Client: The target is a bacteriocin immunity protein from Enterobacteriaceae. The site mixes nonpolar side chains with many carboxylates, so how does a minibinder cover the greasy parts when the charges beside them are costly to strip of water?

Target: MSNPNQLVKIIADFAIFLEFNDEDTLNPDAAVEMMESIAADLDLLSNDEKVNLIKSFDDISKMYSGEEADFVKDLPDTFGLR

Starting design: SKKKKRRKKRRELVKFLVALRKLMKEIGITDEKEIERIKKLMKKVIKSVLGGDDEELVELVEKALEKLKDEYEEYKDEIQDLIEEFKKLIQ

Computed backbone of the complex, before any changes:
Amino acid sequence: MSNPNQLVKIIADFAIFLEFNDEDTLNPDAAVEMMESIAADLDLLSNDEKVNLIKSFDDISKMYSGEEADFVKDLPDTFGLR
Amino acid sequence: SKKKKRRKKRRELVKFLVALRKLMKEIGITDEKEIERIKKLMKKVIKSVLGGDDEELVELVEKALEKLKDEYEEYKDEIQDLIEEFKKLIQ
């Protein structure tokens, strides 16, 4: 198993936690701040690394279903990688 | 449902803030302290708009973004995209 896809899956799982948790459990303002912080860190990657990351999100999206799969497929757009 | 709509609004807020940061870097604002100051201001403004349905504040933000587009004509398409993201966020 390649190390990059495992790291990307960790990112996707955390993003799912931030997106789909109940507002009573997770402060919505904190969720927005964390998602933007992830995007800002990912923006530091080179263009080649961003292209690879976009492909990785698409590849691992197949491990999810329903709304979560759709959300993971949209993460490149959400994080501004494209 | 209301829960899905609020979740979608949060997602659109993230997209707007990400686009704003990318635009700031493109126009030459690379000082992290200044970027964070602008982002914090916009977060407060957007939170007020979404929480209070303040049409006057919405118009002020749209006017400020249009003025930015005039000032940075070289980046007018990118700034127009940001304006459209803002409109999605507040609809």
């Amino acid at each position: 198993m390649s190390n990059p896809n495992q790291l990307v899956k960790i990112i996707a799982d955390f993003a799912i936690f931030l997106e789909f948790n109940d507002e009573d459990t997770l402060n919505p303002d904190a969720a927005v701040e964390m998602m933007e912080s992830i995007a800002a860190d990912l923006d530091l990657l080179s263009n080649d690394e961003k292209v690879n990351l976009i492909k990785s999100f698409d590849d691992i999206s197949k491990m999810y279903s329903g709304e979560e799969a759709d959300f993971v497929k949209d993460l490149p757009d959400t994080f501004g990688l494209r | 449902s209301k829960k899905k709509k609020r979740r979608k609004k949060r997602r659109e807020l993230v997209k707007f803030l990400v686009a704003l940061r990318k635009l700031m870097k493109e126009i030459g604002i690379t000082d992290e302290k200044e970027i964070e100051r602008i982002k914090k201001l916009m977060k407060k403004v957007i939170k007020s708009v979404l929480g209070g349905d303040d049409e006057e504040l919405v118009e002020l933000v749209e006017k400020a973004l249009e003025k930015l587009k005039d000032e940075y004509e070289e980046y007018k398409d990118e700034i127009q995209d940001l304006i459209e993201e803002f409109k999605k966020l507040i609809q």

Consultant: The binder starts with helix 1 along the site. Its L13 and V14 meet target V32, while lysines and arginines from helices 1 and 2 reach nearby acids. All structures and binding effects here are computed, and would take experiments to confirm.

Client: What does R21I/K47Y do?

Consultant: It ranks lower than the start. Binder position 21 gives up its packing on target A40, and the tyrosine in helix 2 cannot replace the salt bridge to target D29. Either loss could matter.

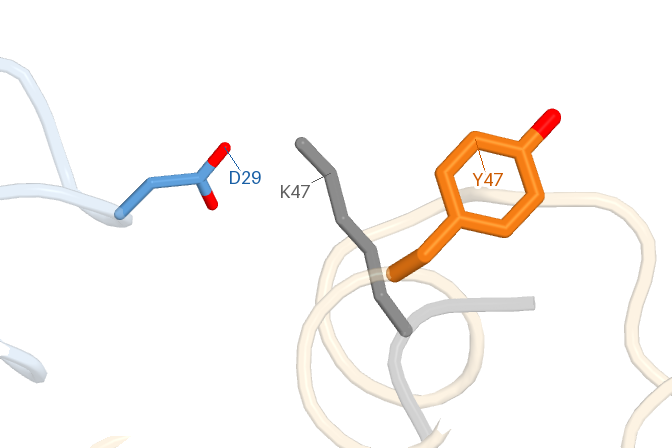
K47Y near target D29, with the old side chain gray, the new one orange and target residues blue. Each close-up shows one of several predicted models, with close polar atoms joined by dashes; the description keeps to bonds found in a majority of the models.

Client: And R10K/K15P/K22R/E62I?

Consultant: That variant ranks far worse, with no reliable bound structure. In the start, binder R10 engages target E19, E23, P28 and V32, and binder K15 pairs with target D74. Disturbing those contacts may be costly, and proline may also distort helix 1.

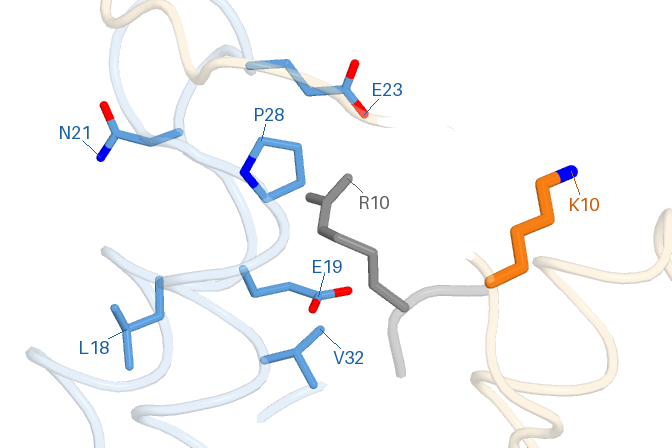
R10K laid onto the earlier design's pose, near target E19, E23, P28 and V32.

Client: How about K22Q/K67E/E73P?

Consultant: It ranks higher and becomes the best design so far. Binder Q22 keeps the hydrogen bond to the backbone of target G80 and adds one to target D43. That may help, though the helix 3 and loop edits could contribute without touching the target.

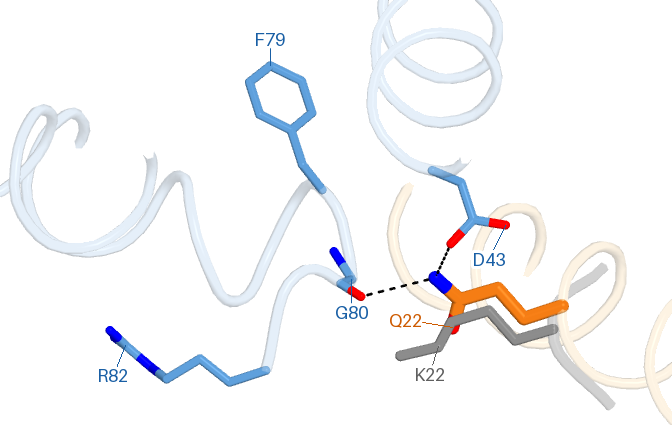
K22Q with target D43, F79, G80 and R82.

Client: What if L17I/V58Q is added?

Consultant: It is predicted to improve binding greatly, and both edits carry forward. Binder L17 only grazes the target, whereas I17 rests against target E36. Binder I46 and L50 gain packing around target P28, D29 and V32, while helix 2 loses salt bridges to target D29 and E36. Closer packing may outweigh those bridges, but binder Q58, without steady target contact in helix 3, may share the credit.

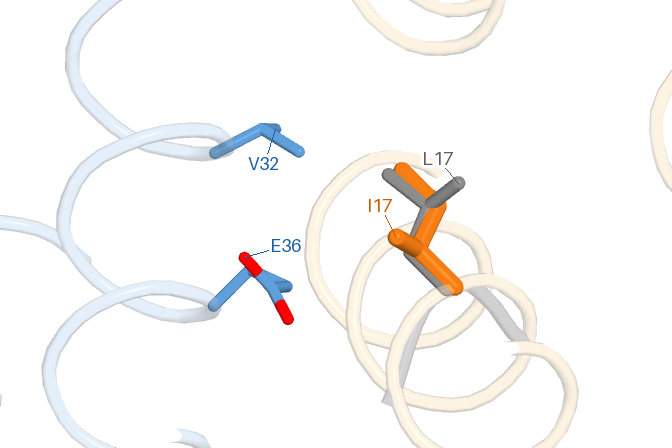
L17I beside target V32 and E36.

Client: Then what about restoring leucine, in I17L/E62I/D70N?

Consultant: It ranks about the same, so the best design so far keeps I17. Leucine now also lies against target E36, and the helix 3 edits make no lasting contact. This cautions against crediting isoleucine alone for the earlier gain.

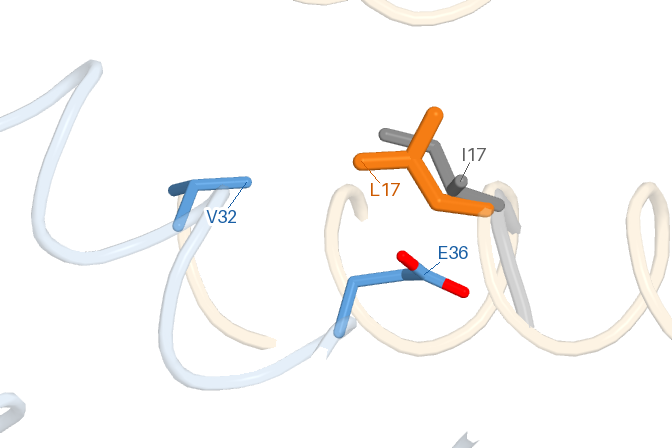
I17L beside target V32 and E36.

Client: How does K2E/R6E/I38V/D70N fare?

Consultant: It underperforms in silico. Of the replaced residues, only binder R6 contacts the target. Its salt bridge to target E23 disappears, as does the one from binder R10, suggesting that this acid prefers positive neighbours.

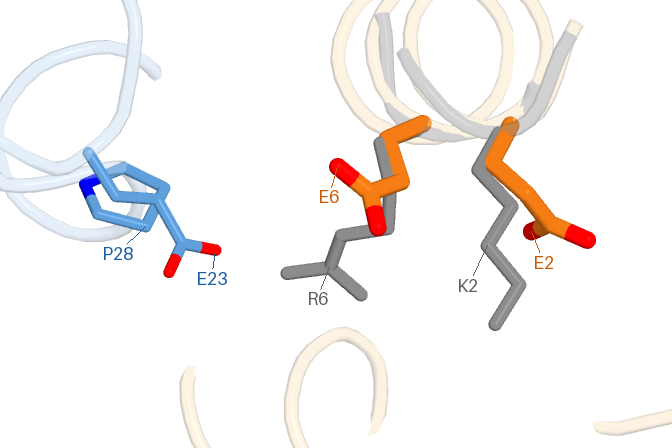
R6E and K2E with target E23 and P28.

Client: And K3R/V18N/K25Y/I46R?

Consultant: It ranks far lower. Binder R46 gains salt bridges to target D29 and E36, but binder positions 3, 21 and 25 lose theirs to target D22, E36 and D43. Binder N18 trades packing for a hydrogen bond to the backbone of target T78. The new polar contacts apparently fail to repay the losses.

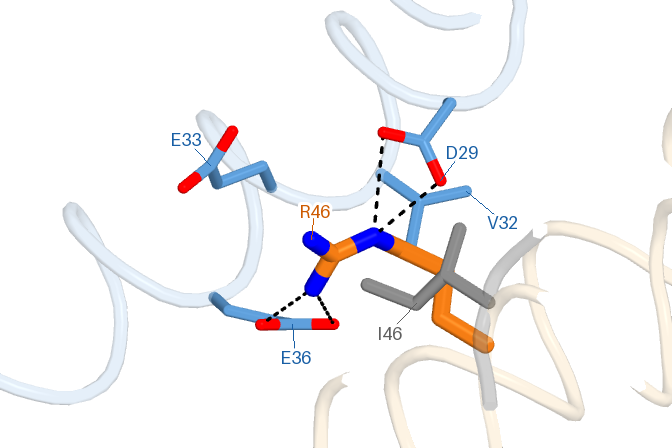
I46R among target D29, V32, E33 and E36.

Client: What happens with R10L/Q22S/L50K?

Consultant: It is predicted to bind far worse, and its placement is uncertain. Leucine cannot make the side-chain hydrogen bond or salt bridge of binder R10, and lysine puts a charge where binder L50 covers target P28. Both are plausible causes, as is shortening binder Q22.

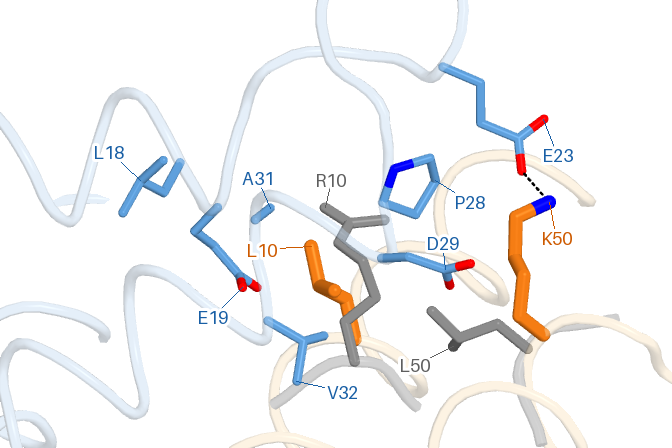
R10L and L50K with target E19, E23, P28 and D29.

Client: What about R10K/K15P/Q22H/I46T?

Consultant: This ranks far worse. Binder K10 still bonds to the target backbone but loses the bridge to target E23, and binder P15 loses the one to target D74. Binder R7 and R11 also shed contacts, perhaps because proline disturbs their helix. Binder H22 and T46 keep their packing partners.

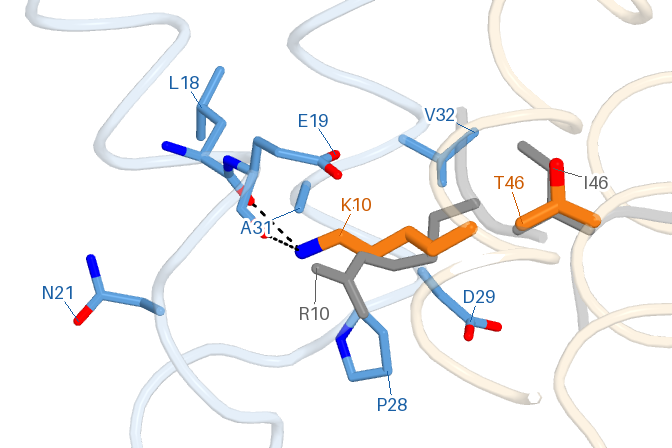
R10K and I46T with target L18, E19, P28, D29 and V32.

Client: And R6E/R10K/L50M?

Consultant: It underperforms by a wide margin in silico. Binder E6 puts negative charge beside target E23, and binder K10 bonds to the target backbone without pairing with that acid. Target E23 thus exchanges its partners for a likely repulsion.

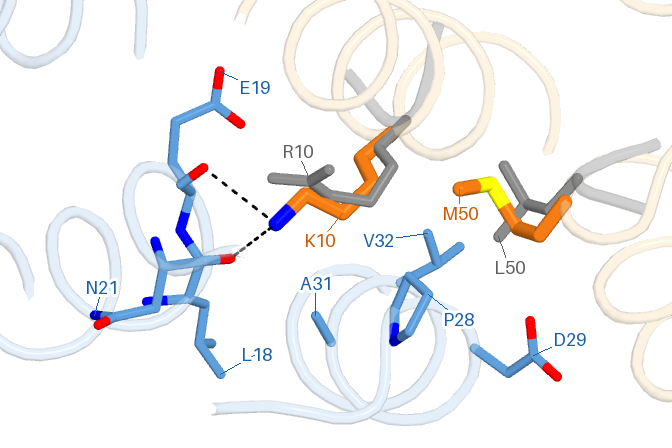
R10K and L50M with target L18, E19, N21 and P28.

Client: How does K3R/L50M compare?

Consultant: Its rank is essentially unchanged, and it is not adopted. Binder R3 only brushes target D22, and binder M50 sits loosely by target P28 and D29. Since this is tolerated, the edits at binder positions 6 and 10 probably explain the previous drop.

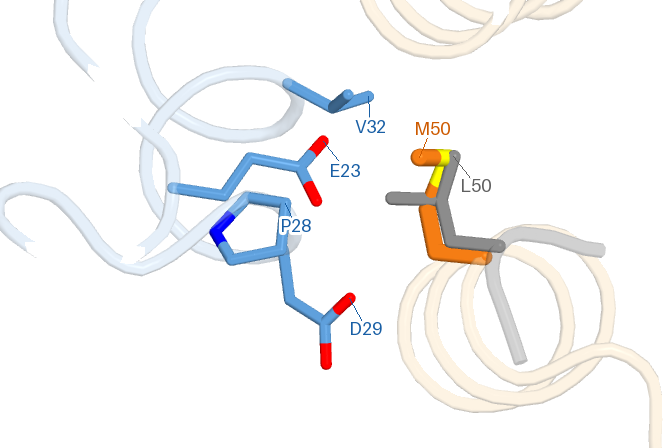
L50M near target E23, P28, D29 and V32.

Client: What does I17Q/Q22F/K43A/K47F do?

Consultant: It is predicted to impair binding severely, leaving no dependable complex to inspect. Binder position 17 turns polar where it packs against target E36, position 22 loses its hydrogen-bonding group, and position 43 loses the chain lying on target E33. Their effects cannot be separated.

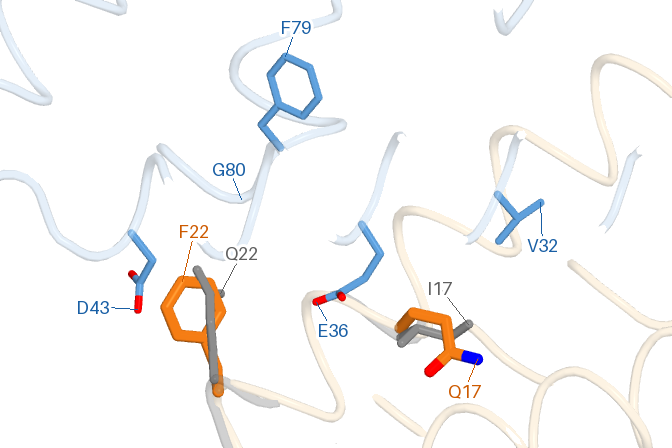
Q22F and I17Q with target V32, E36, D43 and G80.

Client: And R7F/R11Y/V18L/K25H?

Consultant: That ranks much lower, with no settled binding mode. Binder R7, R11 and K25 pair with target E67, E19 and D43 in the best design so far, so removing their charges is a likely cause. The larger binder L18 might also crowd target A39.

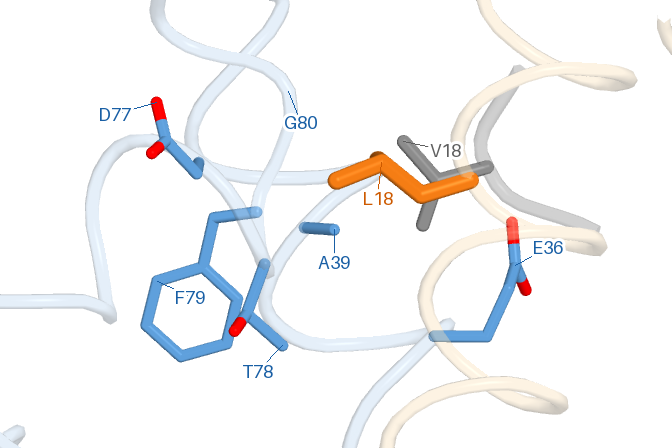
V18L laid onto the earlier design's pose, near target E36, A39 and T78.

Client: What about Q22H/K25G/E32P/E59Q?

Consultant: It ranks better and becomes the best design so far. Binder H22 stays against target G80 but hydrogen-bonds to target D43 instead, while glycine removes binder K25's bridge to that acid. Binder I46 gains target E33, and binder V18 loosens. Binder P32 and Q59 make no steady target contact, and no single edit can claim the gain.

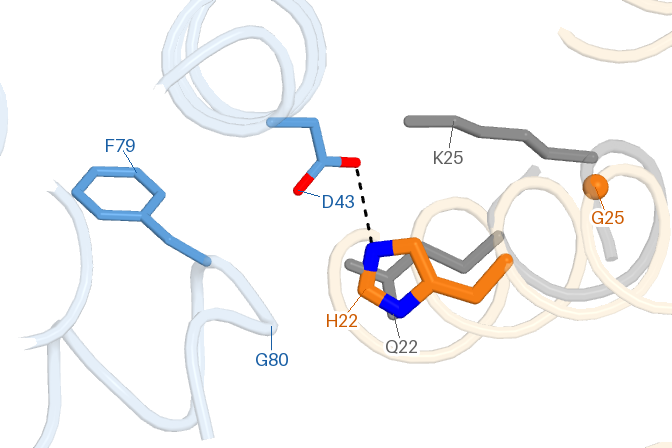
Q22H and K25G with target D43, F79 and G80.

Client: From there, how does R7N/R21F do?

Consultant: It is predicted to bind much worse, and no trustworthy pose emerges. Binder R7 bridges to target E67 and lies on target E19 and F20, while binder R21 bridges to target E36 and D43. Neither replacement offers that combination of reach and charge, which probably explains the drop.

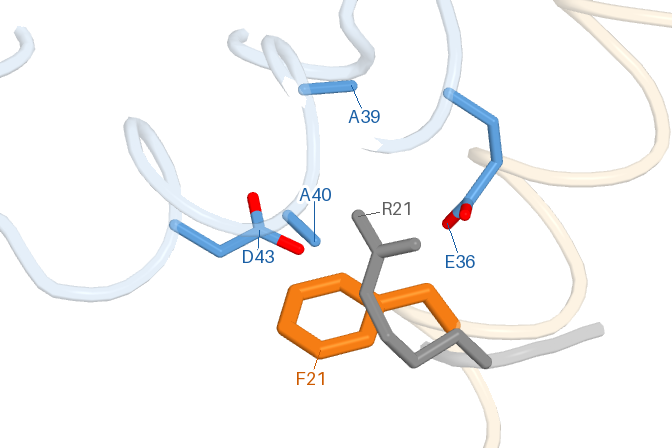
R21F laid onto the earlier design's pose, near target E36, A39, A40 and D43.

Client: And K15D/I46L/K47R?

Consultant: It ranks far lower, with its contacts unresolved. Aspartate replaces binder K15, which rests on target T78 near acidic residues, so repulsion is plausible. Leucine may also fit target D29, V32 and E33 less well than binder I46.

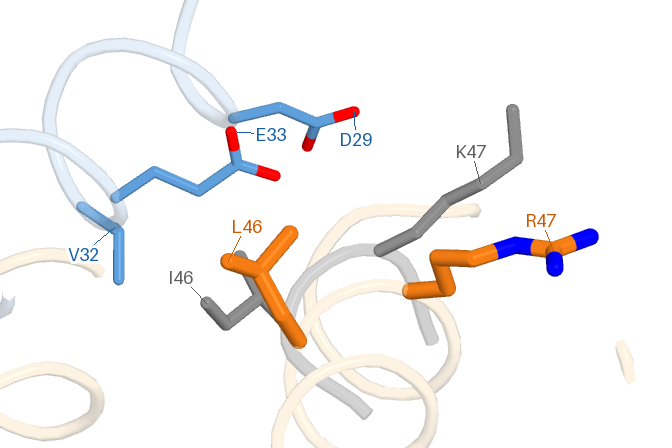
I46L and K47R with target D29, V32 and E33.

Client: What comes of V14L/K15E/R21E/K47R?

Consultant: Predicted binding is far worse, and the binder cannot be placed with confidence. The charge reversals face an acidic surface, with binder position 21 directly opposite target E36 and D43. Enlarging binder V14 could also spoil its fit on target V32 and M35.

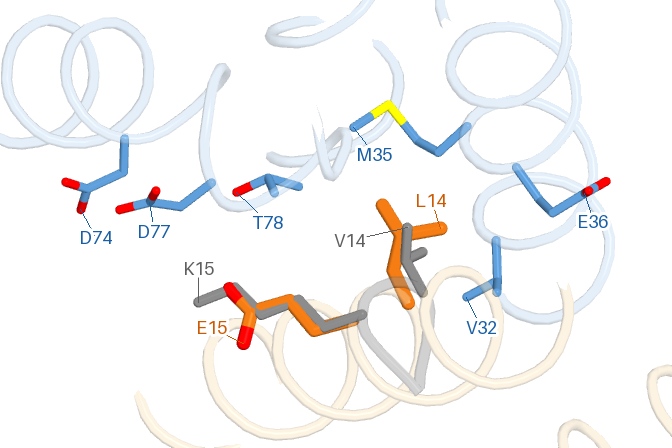
V14L and K15E with target V32, M35, D74 and T78.

Client: How about R10Q/V14F/K15E/R21Q?

Consultant: It underperforms heavily in silico, again without a reliable structure. Glutamines cannot preserve the salt bridges of binder R10 and R21, glutamate adds negative charge, and phenylalanine may be too bulky for binder position 14. Any of these could contribute.

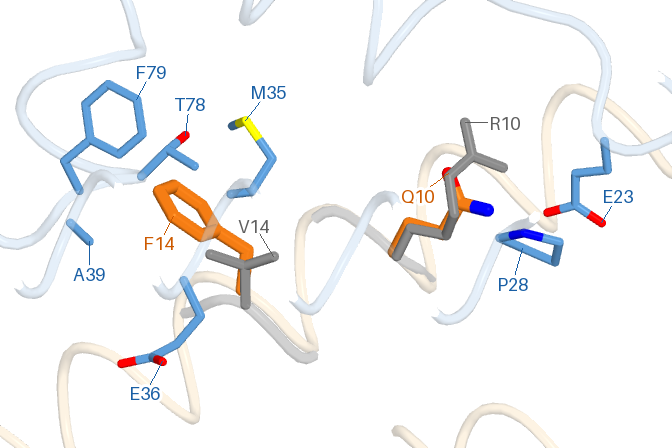
R10Q and V14F laid onto the earlier design's pose, near target E23, P28, M35 and F79.

Client: And R6E/R7K/I17A/V18Q?

Consultant: This variant ranks far worse. Binder E6 sits near the like-charged target E23, binder R10 loses its bridge to that acid, and binder K7 hardly reaches target E67. Binder A17 still touches target E36 and binder Q18 bonds to the backbone of target F79, apparently without compensating.

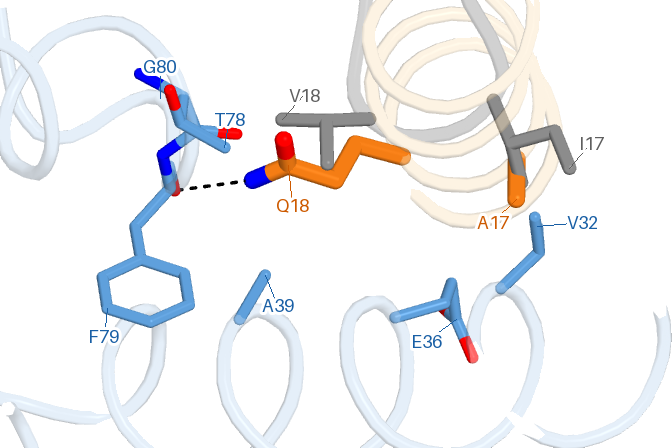
V18Q and I17A with target E36, A39 and F79.

Client: Which design is best overall?

Consultant: The one carrying L17I/K22H/K25G/E32P/V58Q/E59Q/K67E/E73P. It ranks far higher than the start, and its interface is confidently predicted.

Final design: SKKKKRRKKRRELVKFIVALRHLMGEIGITDPKEIERIKKLMKKVIKSVLGGDDEELQQLVEKALEELKDEYPEYKDEIQDLIEEFKKLIQ

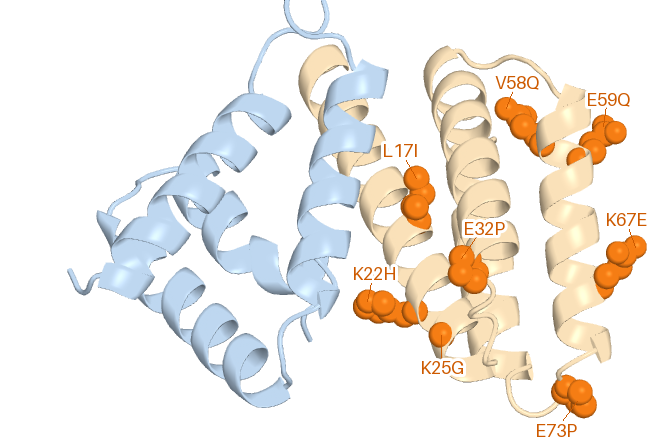
The whole final complex, with the target pale blue, the binder pale orange and side chains that differ from the start as orange spheres.

Client: So what does this target want from a binder?

Consultant: The predictions favor long positive side chains around a compact nonpolar centre. On helix 1, binder R6 and R10 pair with target E23, binder R7 with target E67, binder R11 with target E19, and binder R21 with target E36 and D43. Binder L13 and V14 cover target V32, with V14 also on target M35, and isoleucine or leucine at binder position 17 lies on target E36. From helix 2, binder I46 and L50 cover the target stretch from P28 to E33, with methionine tolerated at 50. Binder position 22 suits a hydrogen-bonding histidine or glutamine near target D43 and G80, and binder K15 rests on target T78.

They disfavor acids at binder positions 6, 15 and 21, proline in the middle of helix 1, and replacing the interface arginines, even with lysine. Extra bulk at binder positions 14 and 18 also looks risky. Because the edits come in groups, this overall pattern is firmer than the verdict on any one substitution.